# Design review: a nanobody against TsaE

The target was TsaE from a Tissierellia bacterium, a protein involved in making the tRNA modification threonylcarbamoyladenosine.

Target sequence: MEYRSRSLEDTKQLAQAMAKKRPPIILLEGDLGAGKTTFTRFFAESLGITEPVTSPTFSIVKHYPEPVSFVHMDLYRIEDEEELYHIGFDDYLDADHVLIEWPEVAGDLLPENALRLSIRFDGDERVFEWEEADDPGL

Starting nanobody sequence: QVQLQESGGGLVQPGGSLRLSCAASGSLSDNTAVGWYRQVPGKERELVATILGRRYTRFADSARGRFTISRGNAKNTVYLQMNNLKPEDTAVYYCWSVDVDDDELQTWGQGTQVTVSS

Modelled complex:
Amino acid sequence: MEYRSRSLEDTKQLAQAMAKKRPPIILLEGDLGAGKTTFTRFFAESLGITEPVTSPTFSIVKHYPEPVSFVHMDLYRIEDEEELYHIGFDDYLDADHVLIEWPEVAGDLLPENALRLSIRFDGDERVFEWEEADDPGL
Amino acid sequence: QVQLQESGGGLVQPGGSLRLSCAASGSLSDNTAVGWYRQVPGKERELVATILGRRYTRFADSARGRFTISRGNAKNTVYLQMNNLKPEDTAVYYCWSVDVDDDELQTWGQGTQVTVSS
Repeated sequence: MEYRSRSLEDTKQLAQAMAKKRPPIILLEGDLGAGKTTFTRFFAESLGITEPVTSPTFSIVKHYPEPVSFVHMDLYRIEDEEELYHIGFDDYLDADHVLIEWPEVAGDLLPENALRLSIRFDGDERVFEWEEADDPGL
Repeated sequence: QVQLQESGGGLVQPGGSLRLSCAASGSLSDNTAVGWYRQVPGKERELVATILGRRYTRFADSARGRFTISRGNAKNTVYLQMNNLKPEDTAVYYCWSVDVDDDELQTWGQGTQVTVSS
């Protein structure tokens, strides 16, 4: 499935549609600047999170406890699975909703039923891609 | 908003080397990723390399092993060292930056031409 975003409003509409599915885990793939953190802000807003959502690139993990337990991870700086064990990766997966940027290093530690979303540049636009089974019905 | 200016492009023989510089108008924070894209006429820009902070680097497959990226001591200059250059490396090279907290905040340089010709 493919979705073209030509504006922040287009990205917001996709994030809202995905949030309505109440997915327990979202995996975001894409290069720096592709729109992962922007999508995450809109997604968290749709869950009712009112606290400002900022990138956890340096903190690795940020937890937003209300109104639902939301965990935002960024694994950009993680080199291997051993580092994931040290930060307690598995414990964070127990939150109501988990969103993971740069998930590739986690490999087999990721649940099979996670919603995988990839974002790439296409000129000034963003192209979002996901599996048909995860289609939010936009 | 930081402004970016590239330099160091030029004509070089296959197998040669060039060092590109990207000067920022102010100090680059550790929260800013800086990198290089390149564009061949008629094609989309493609990522070449990025650096976040002083040590977190990523490279496109076409650049890995031949290019290195580094940040200068003064924190306002980023370098792309290009070795073993090939004709397919011919492109306009753009310096680019993004804020990791707000990935809509991006800045592009003007571009510098690299030509690899026998």

The site centered on the target's glycine-rich D31–G35 loop and the following helix, which carries K36, T37, T38 and R41. Around these lay target L8 and R126, the loop from T54 to F58, and loop residues Y76, R77 and W102. The 118-residue nanobody approached mainly through CDR2 and CDR3. Numbering is sequential along each chain and follows no antibody scheme.

Every structure and binding outcome here came from computation, not experiment.

## 1. V98→L and D103→N

With V98→L and D103→N, the variant was predicted to bind worse than the starting design, which served as the first baseline. In CDR3, binder D103 had hydrogen-bonded to the target backbone from G35 through T38 and to the T38 side chain, while binder V98 only grazed target L32 and G33.

The variant could not be placed reliably, so its contacts were unknown. Backbone NH groups at the start of a helix suit a negative charge, making the neutral asparagine a plausible cause, although the substitutions were not separated.

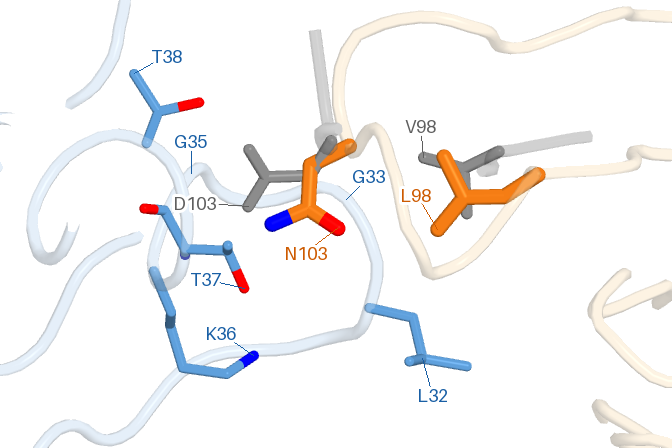
Binder D103→N and V98→L beside target L32, G33 and G35–T38, with old side chains in gray, new ones in orange and target residues in blue. Only one of the repeated predictions is pictured each time, with dashes for its possible hydrogen bonds; some don't hold up in repeat predictions, and the text doesn't count them.

## 2. Y56→F and R58→T

The variant carrying Y56→F and R58→T showed reduced predicted binding. In CDR2, binder F56 still rested against target R77 but lacked the tyrosine's hydrogen bond. Binder T58 stayed against target Y76 while giving up the arginine's hydrogen bond to that residue's backbone and its contact with target W102. Either substitution could have been responsible.

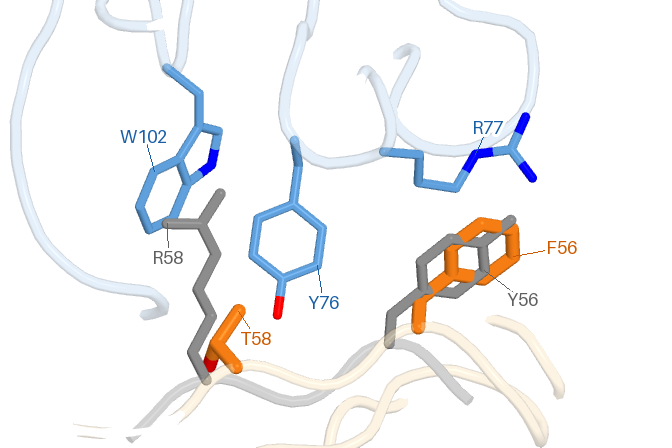
Binder R58→T and Y56→F with target Y76, R77 and W102.

## 3. R55→E and D103→A

Introducing R55→E and D103→A sharply lowered predicted affinity and left no dependable pose. Binder R55 had made no consistent target contact, whereas alanine removed the carboxylate that binder D103 had offered to target G35–T38. That loss seemed the likelier cause, though the charge reversal at binder position 55 could have contributed.

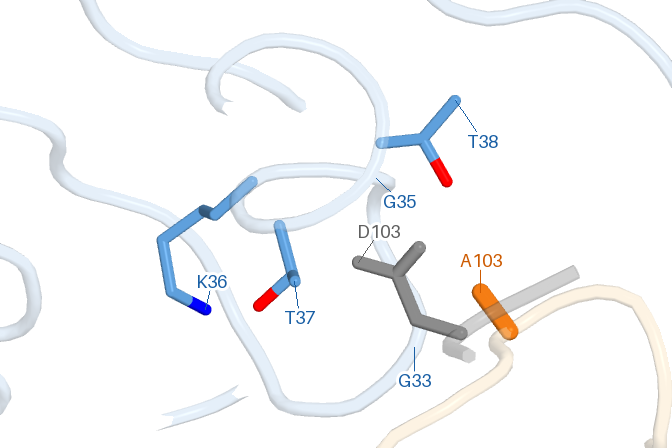
Binder D103→A with target G33 and G35–T38.

## 4. Y56→D and D101→G

With Y56→D and D101→G, the variant was expected to bind about as well as the baseline. Binder D56 formed a salt bridge to target R77 in place of the tyrosine's packing and hydrogen bond. Binder G101 used its own backbone to keep a hydrogen bond to the target S55 backbone.

Elsewhere, binder V100 lost its hydrogen bond to target S55, and binder W108 met target F121. Gains and losses may have cancelled, and neither substitution was kept.

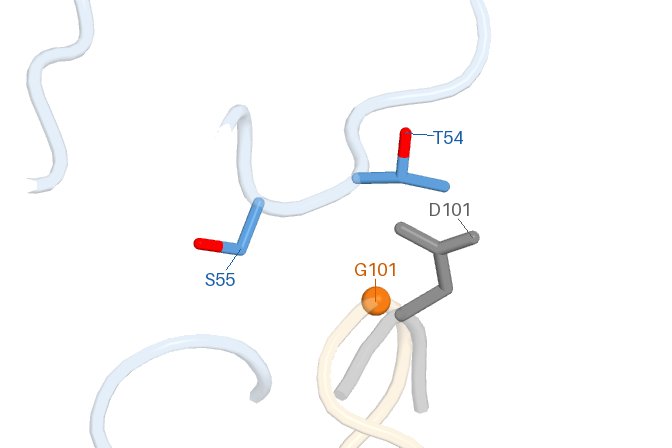
Binder D101→G with target T54 and S55.

## 5. D101→E and D102→E

The variant carrying D101→E and D102→E showed improved predicted binding and became the baseline. Binder E101 kept the hydrogen bond to the target S55 backbone, packed against target T54 and S55, and engaged target R41 through a salt bridge and a backbone hydrogen bond. Binder position 102, previously the salt-bridge partner of R41, now only brushed target T38.

Nearby, binder V100 exchanged its hydrogen bond to target S55 for packing. Binder D103 now bonded to target G35 through its own backbone and lay near the like charge of the target's E101. The extra methylene at binder position 101 plausibly let one residue span target R41 and S55, but the gain belonged to the pair of substitutions.

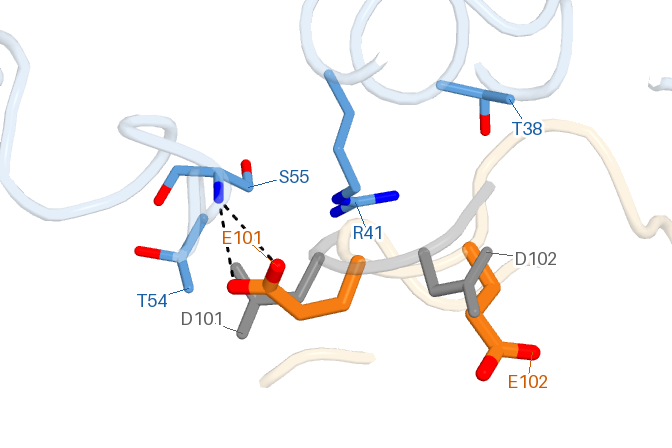
Binder D101→E and D102→E with target T38, R41, T54 and S55.

## 6. E102→L and E104→L

Introducing E102→L and E104→L greatly lowered computed affinity. Binder L102 found no lasting contact. Binder L104 lay against target L8, G35, T38 and R126, but lost the glutamate's hydrogen bond to T38 and its backbone hydrogen bond to R126. Binder D103 also lost its backbone bond to target G35.

The missing backbone bonds suggested that leucines on both sides of D103 had unsettled CDR3, though neither could be blamed alone.

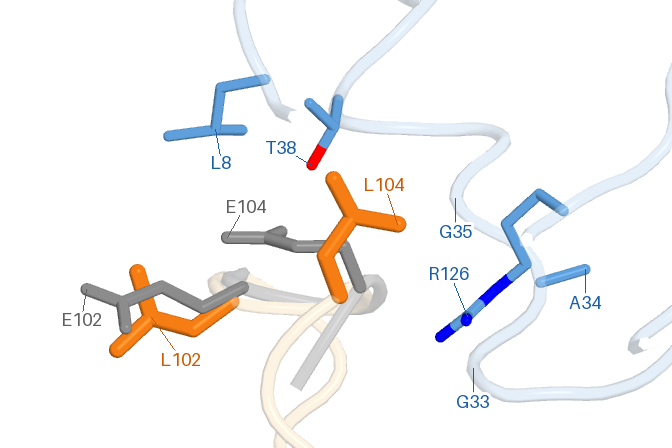
Binder E104→L and E102→L with target L8, G33–G35, T38 and R126.

## 7. W96→V and E104→N

With W96→V and E104→N, modelled binding stayed about the same, and the baseline was retained. Binder N104 reproduced the glutamate's contacts with target L8, T38 and R126, suggesting that this position did not need a charge.

Binder V96 lost most of the tryptophan's contact with target L32. In possible compensation, binder A33 packed against that leucine, while binder Y37 hydrogen-bonded to its backbone and touched target D31.

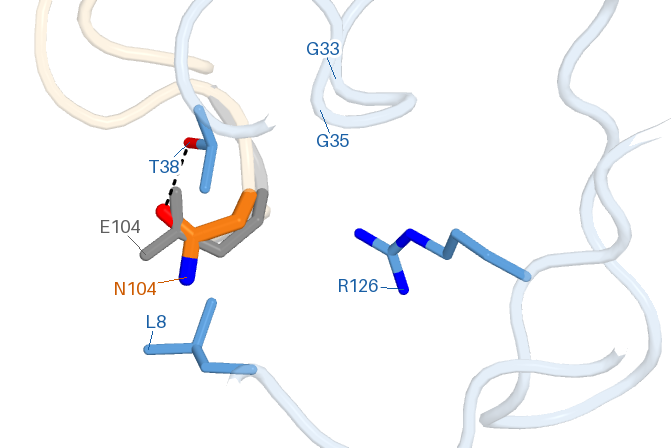
Binder E104→N with target L8, G33, G35, T38 and R126.

## 8. Y56→F and D103→N

The variant carrying Y56→F and D103→N showed greatly reduced predicted binding. Binder N103 lost the whole network with target G35–T38 and only skimmed target R41. Binder F56 packed against target Y76 and R77 instead of F58 and R77, with no hydrogen bond. Binder E101 lost its salt bridge, and binder T50 and V100 came away from target L32 and S55, respectively.

These losses fit the idea that the aspartate's charge anchored CDR3, although Y56→F had also appeared in an earlier unfavorable pair.

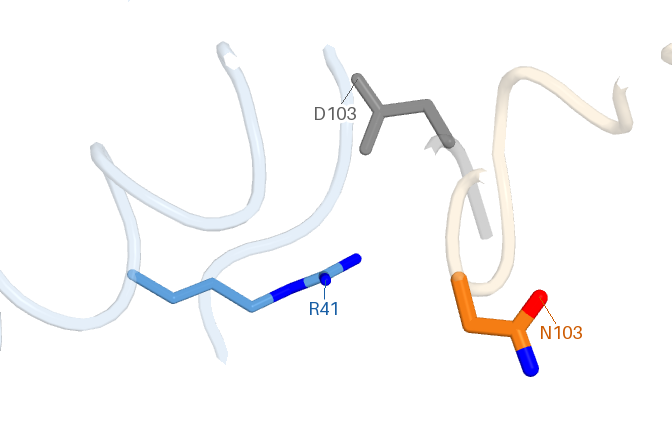
Binder D103→N with target R41, the old binder overlaid on the new pose.

## 9. L52→R

Introducing L52→R steeply lowered predicted affinity. Binder L52 had nestled against the aromatic rings of target F58 and Y76. No trustworthy pose emerged for the variant, but a long, charged side chain probably suited this hydrophobic patch poorly.

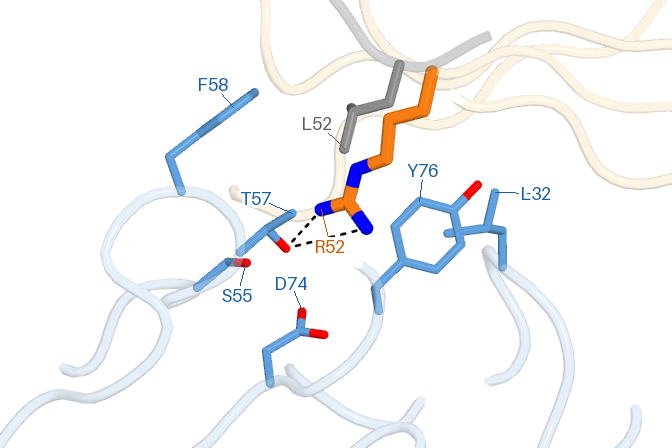
Binder L52→R with target L32, S55, T57, F58, D74 and Y76.

## 10. V98→L and E101→N

With V98→L and E101→N, the variant was predicted to bind worse. Binder L98 touched target L32 and G33, just as valine had in the baseline. Binder N101 retained the hydrogen bond to the target S55 backbone but lost its links to target R41 and its packing against T54 and S55. The contacts thus pointed to the shorter, neutral residue at 101, without clearing the leucine.

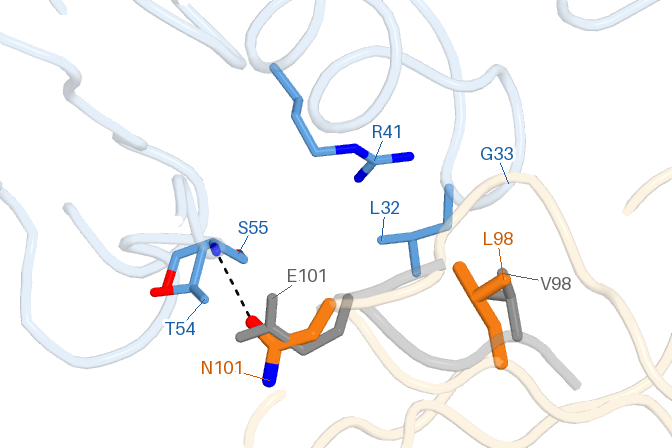
Binder E101→N and V98→L with target L32, G33, R41, T54 and S55.

## 11. R58→Y

The R58→Y variant showed reduced computed binding. Binder Y58 made only glancing contact with target Y76, losing the hydrogen bond to its backbone and the packing against target W102. A rigid ring apparently could not follow the path of arginine's flexible chain, even among aromatic neighbors.

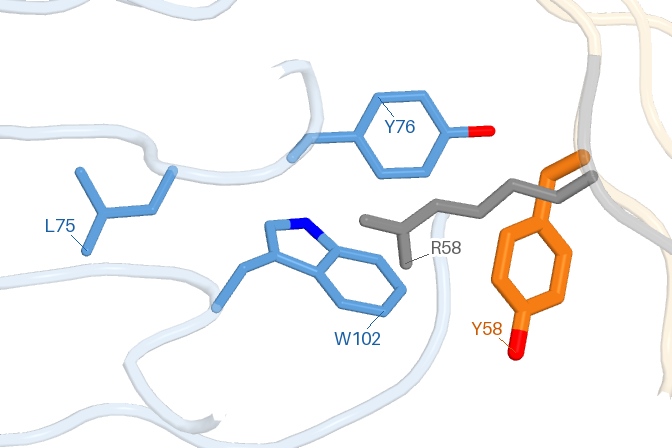
Binder R58→Y with target L75, Y76 and W102.

## 12. R58→E

Introducing R58→E lowered expected affinity. Binder E58 packed against target Y76 and hydrogen-bonded to it, but no longer bonded to its backbone or reached target W102. Binder T50 also lost contact with target L32. Unlike arginine, a carboxylate cannot donate a hydrogen bond to a backbone carbonyl, which may explain part of the decline.

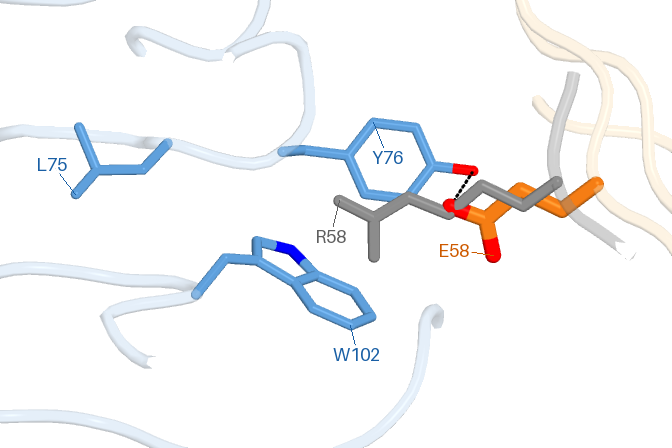
Binder R58→E with target L75, Y76 and W102.

## 13. E104→W

With E104→W, the variant was predicted to bind better, and it became the baseline. Binder W104 gave up the glutamate's contacts with target T38, preserved the backbone hydrogen bond to target R126, and spread across target S7, L8, T11 and R126.

The broad indole probably covered this patch more fully, outweighing the lost T38 hydrogen bond. The setback with paired leucines in variant 6 therefore did not mean that this position rejected hydrophobic side chains.

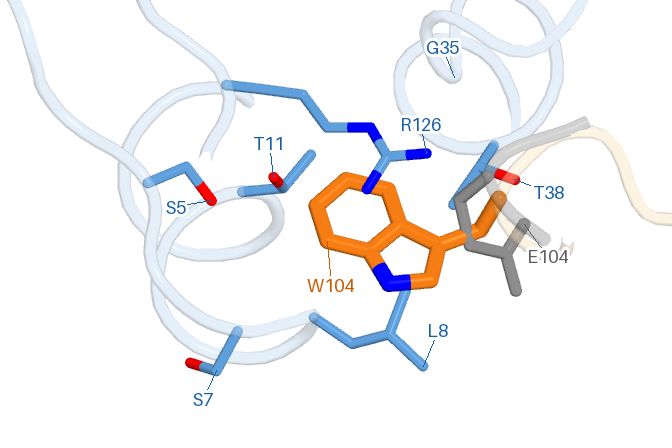
Binder E104→W with target S5, S7, L8, T11, G35, T38 and R126.

## 14. N31→W

The N31→W variant showed essentially unchanged predicted binding and was not carried forward. In CDR1, binder W31 packed against target F58, which the asparagine had scarcely reached. Binder Y56 lost its contact with the same ring, so one contact seemed simply to replace another.

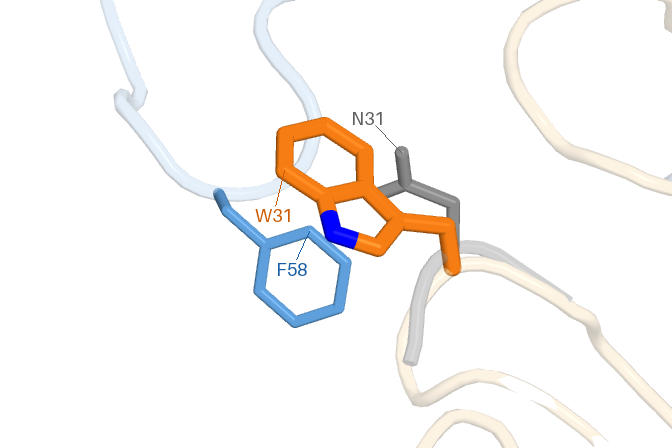
Binder N31→W with target F58.

## 15. R58→F

Introducing R58→F lowered modelled affinity. Binder F58 made no stable contact where arginine had engaged target Y76 and W102. Binder T50 lost its contact with target L32, and a hydrogen bond gained between binder Q106 and the target G33 backbone apparently did not compensate. Arginine's reach and hydrogen-bond donors again seemed to matter.

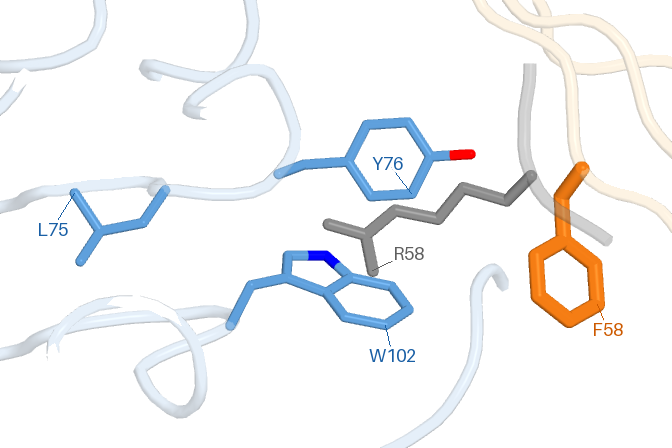
Binder R58→F with target L75, Y76 and W102.

## 16. L52→I

With L52→I, the variant was predicted to bind worse. Binder I52 kept the leucine's contacts with target F58 and Y76 and added target L32, so the contacts did not explain the result. Branching closer to the backbone may have made the fit less favorable.

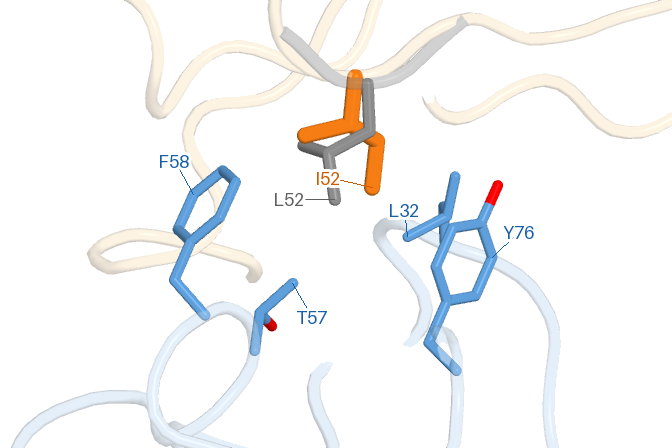
Binder L52→I with target L32, T57, F58 and Y76.

## The final design

The best design was variant 13, which carried D101→E, D102→E and E104→W. It was predicted to bind far better than the starting nanobody, with moderate confidence in the modelled interface.

Final sequence: QVQLQESGGGLVQPGGSLRLSCAASGSLSDNTAVGWYRQVPGKERELVATILGRRYTRFADSARGRFTISRGNAKNTVYLQMNNLKPEDTAVYYCWSVDVEEDWLQTWGQGTQVTVSS

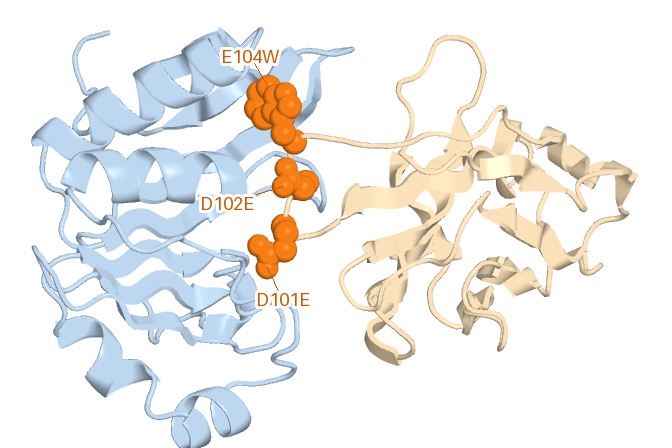
The whole final complex, with the target in pale blue, the binder in pale orange and the side chains of D101→E, D102→E and E104→W as orange spheres.

## What the target wants from a binder

In CDR3, the predictions favored aspartate at 103 against the target G35–T38 backbone, glutamate at 101 spanning target R41 and S55, and tryptophan at 104 over target S7, L8, T11 and R126. Of these, only the tryptophan was tested alone. Binder E102 accompanied E101 but made little contact itself.

In CDR2, they favored leucine at 52 against target F58 and Y76, and arginine at 58 reaching target W102 and the Y76 backbone. Binder position 56 appeared to suit a polar partner for target R77, either tyrosine or aspartate, although that evidence came from paired substitutions.

The predictions argued against neutralizing binder D103 or flanking it with leucines, placing arginine or even isoleucine at 52, and replacing binder R58 with an aromatic or acidic residue. Added bulk was favored where it covered new target surface, and brought no predicted gain where it displaced an existing contact.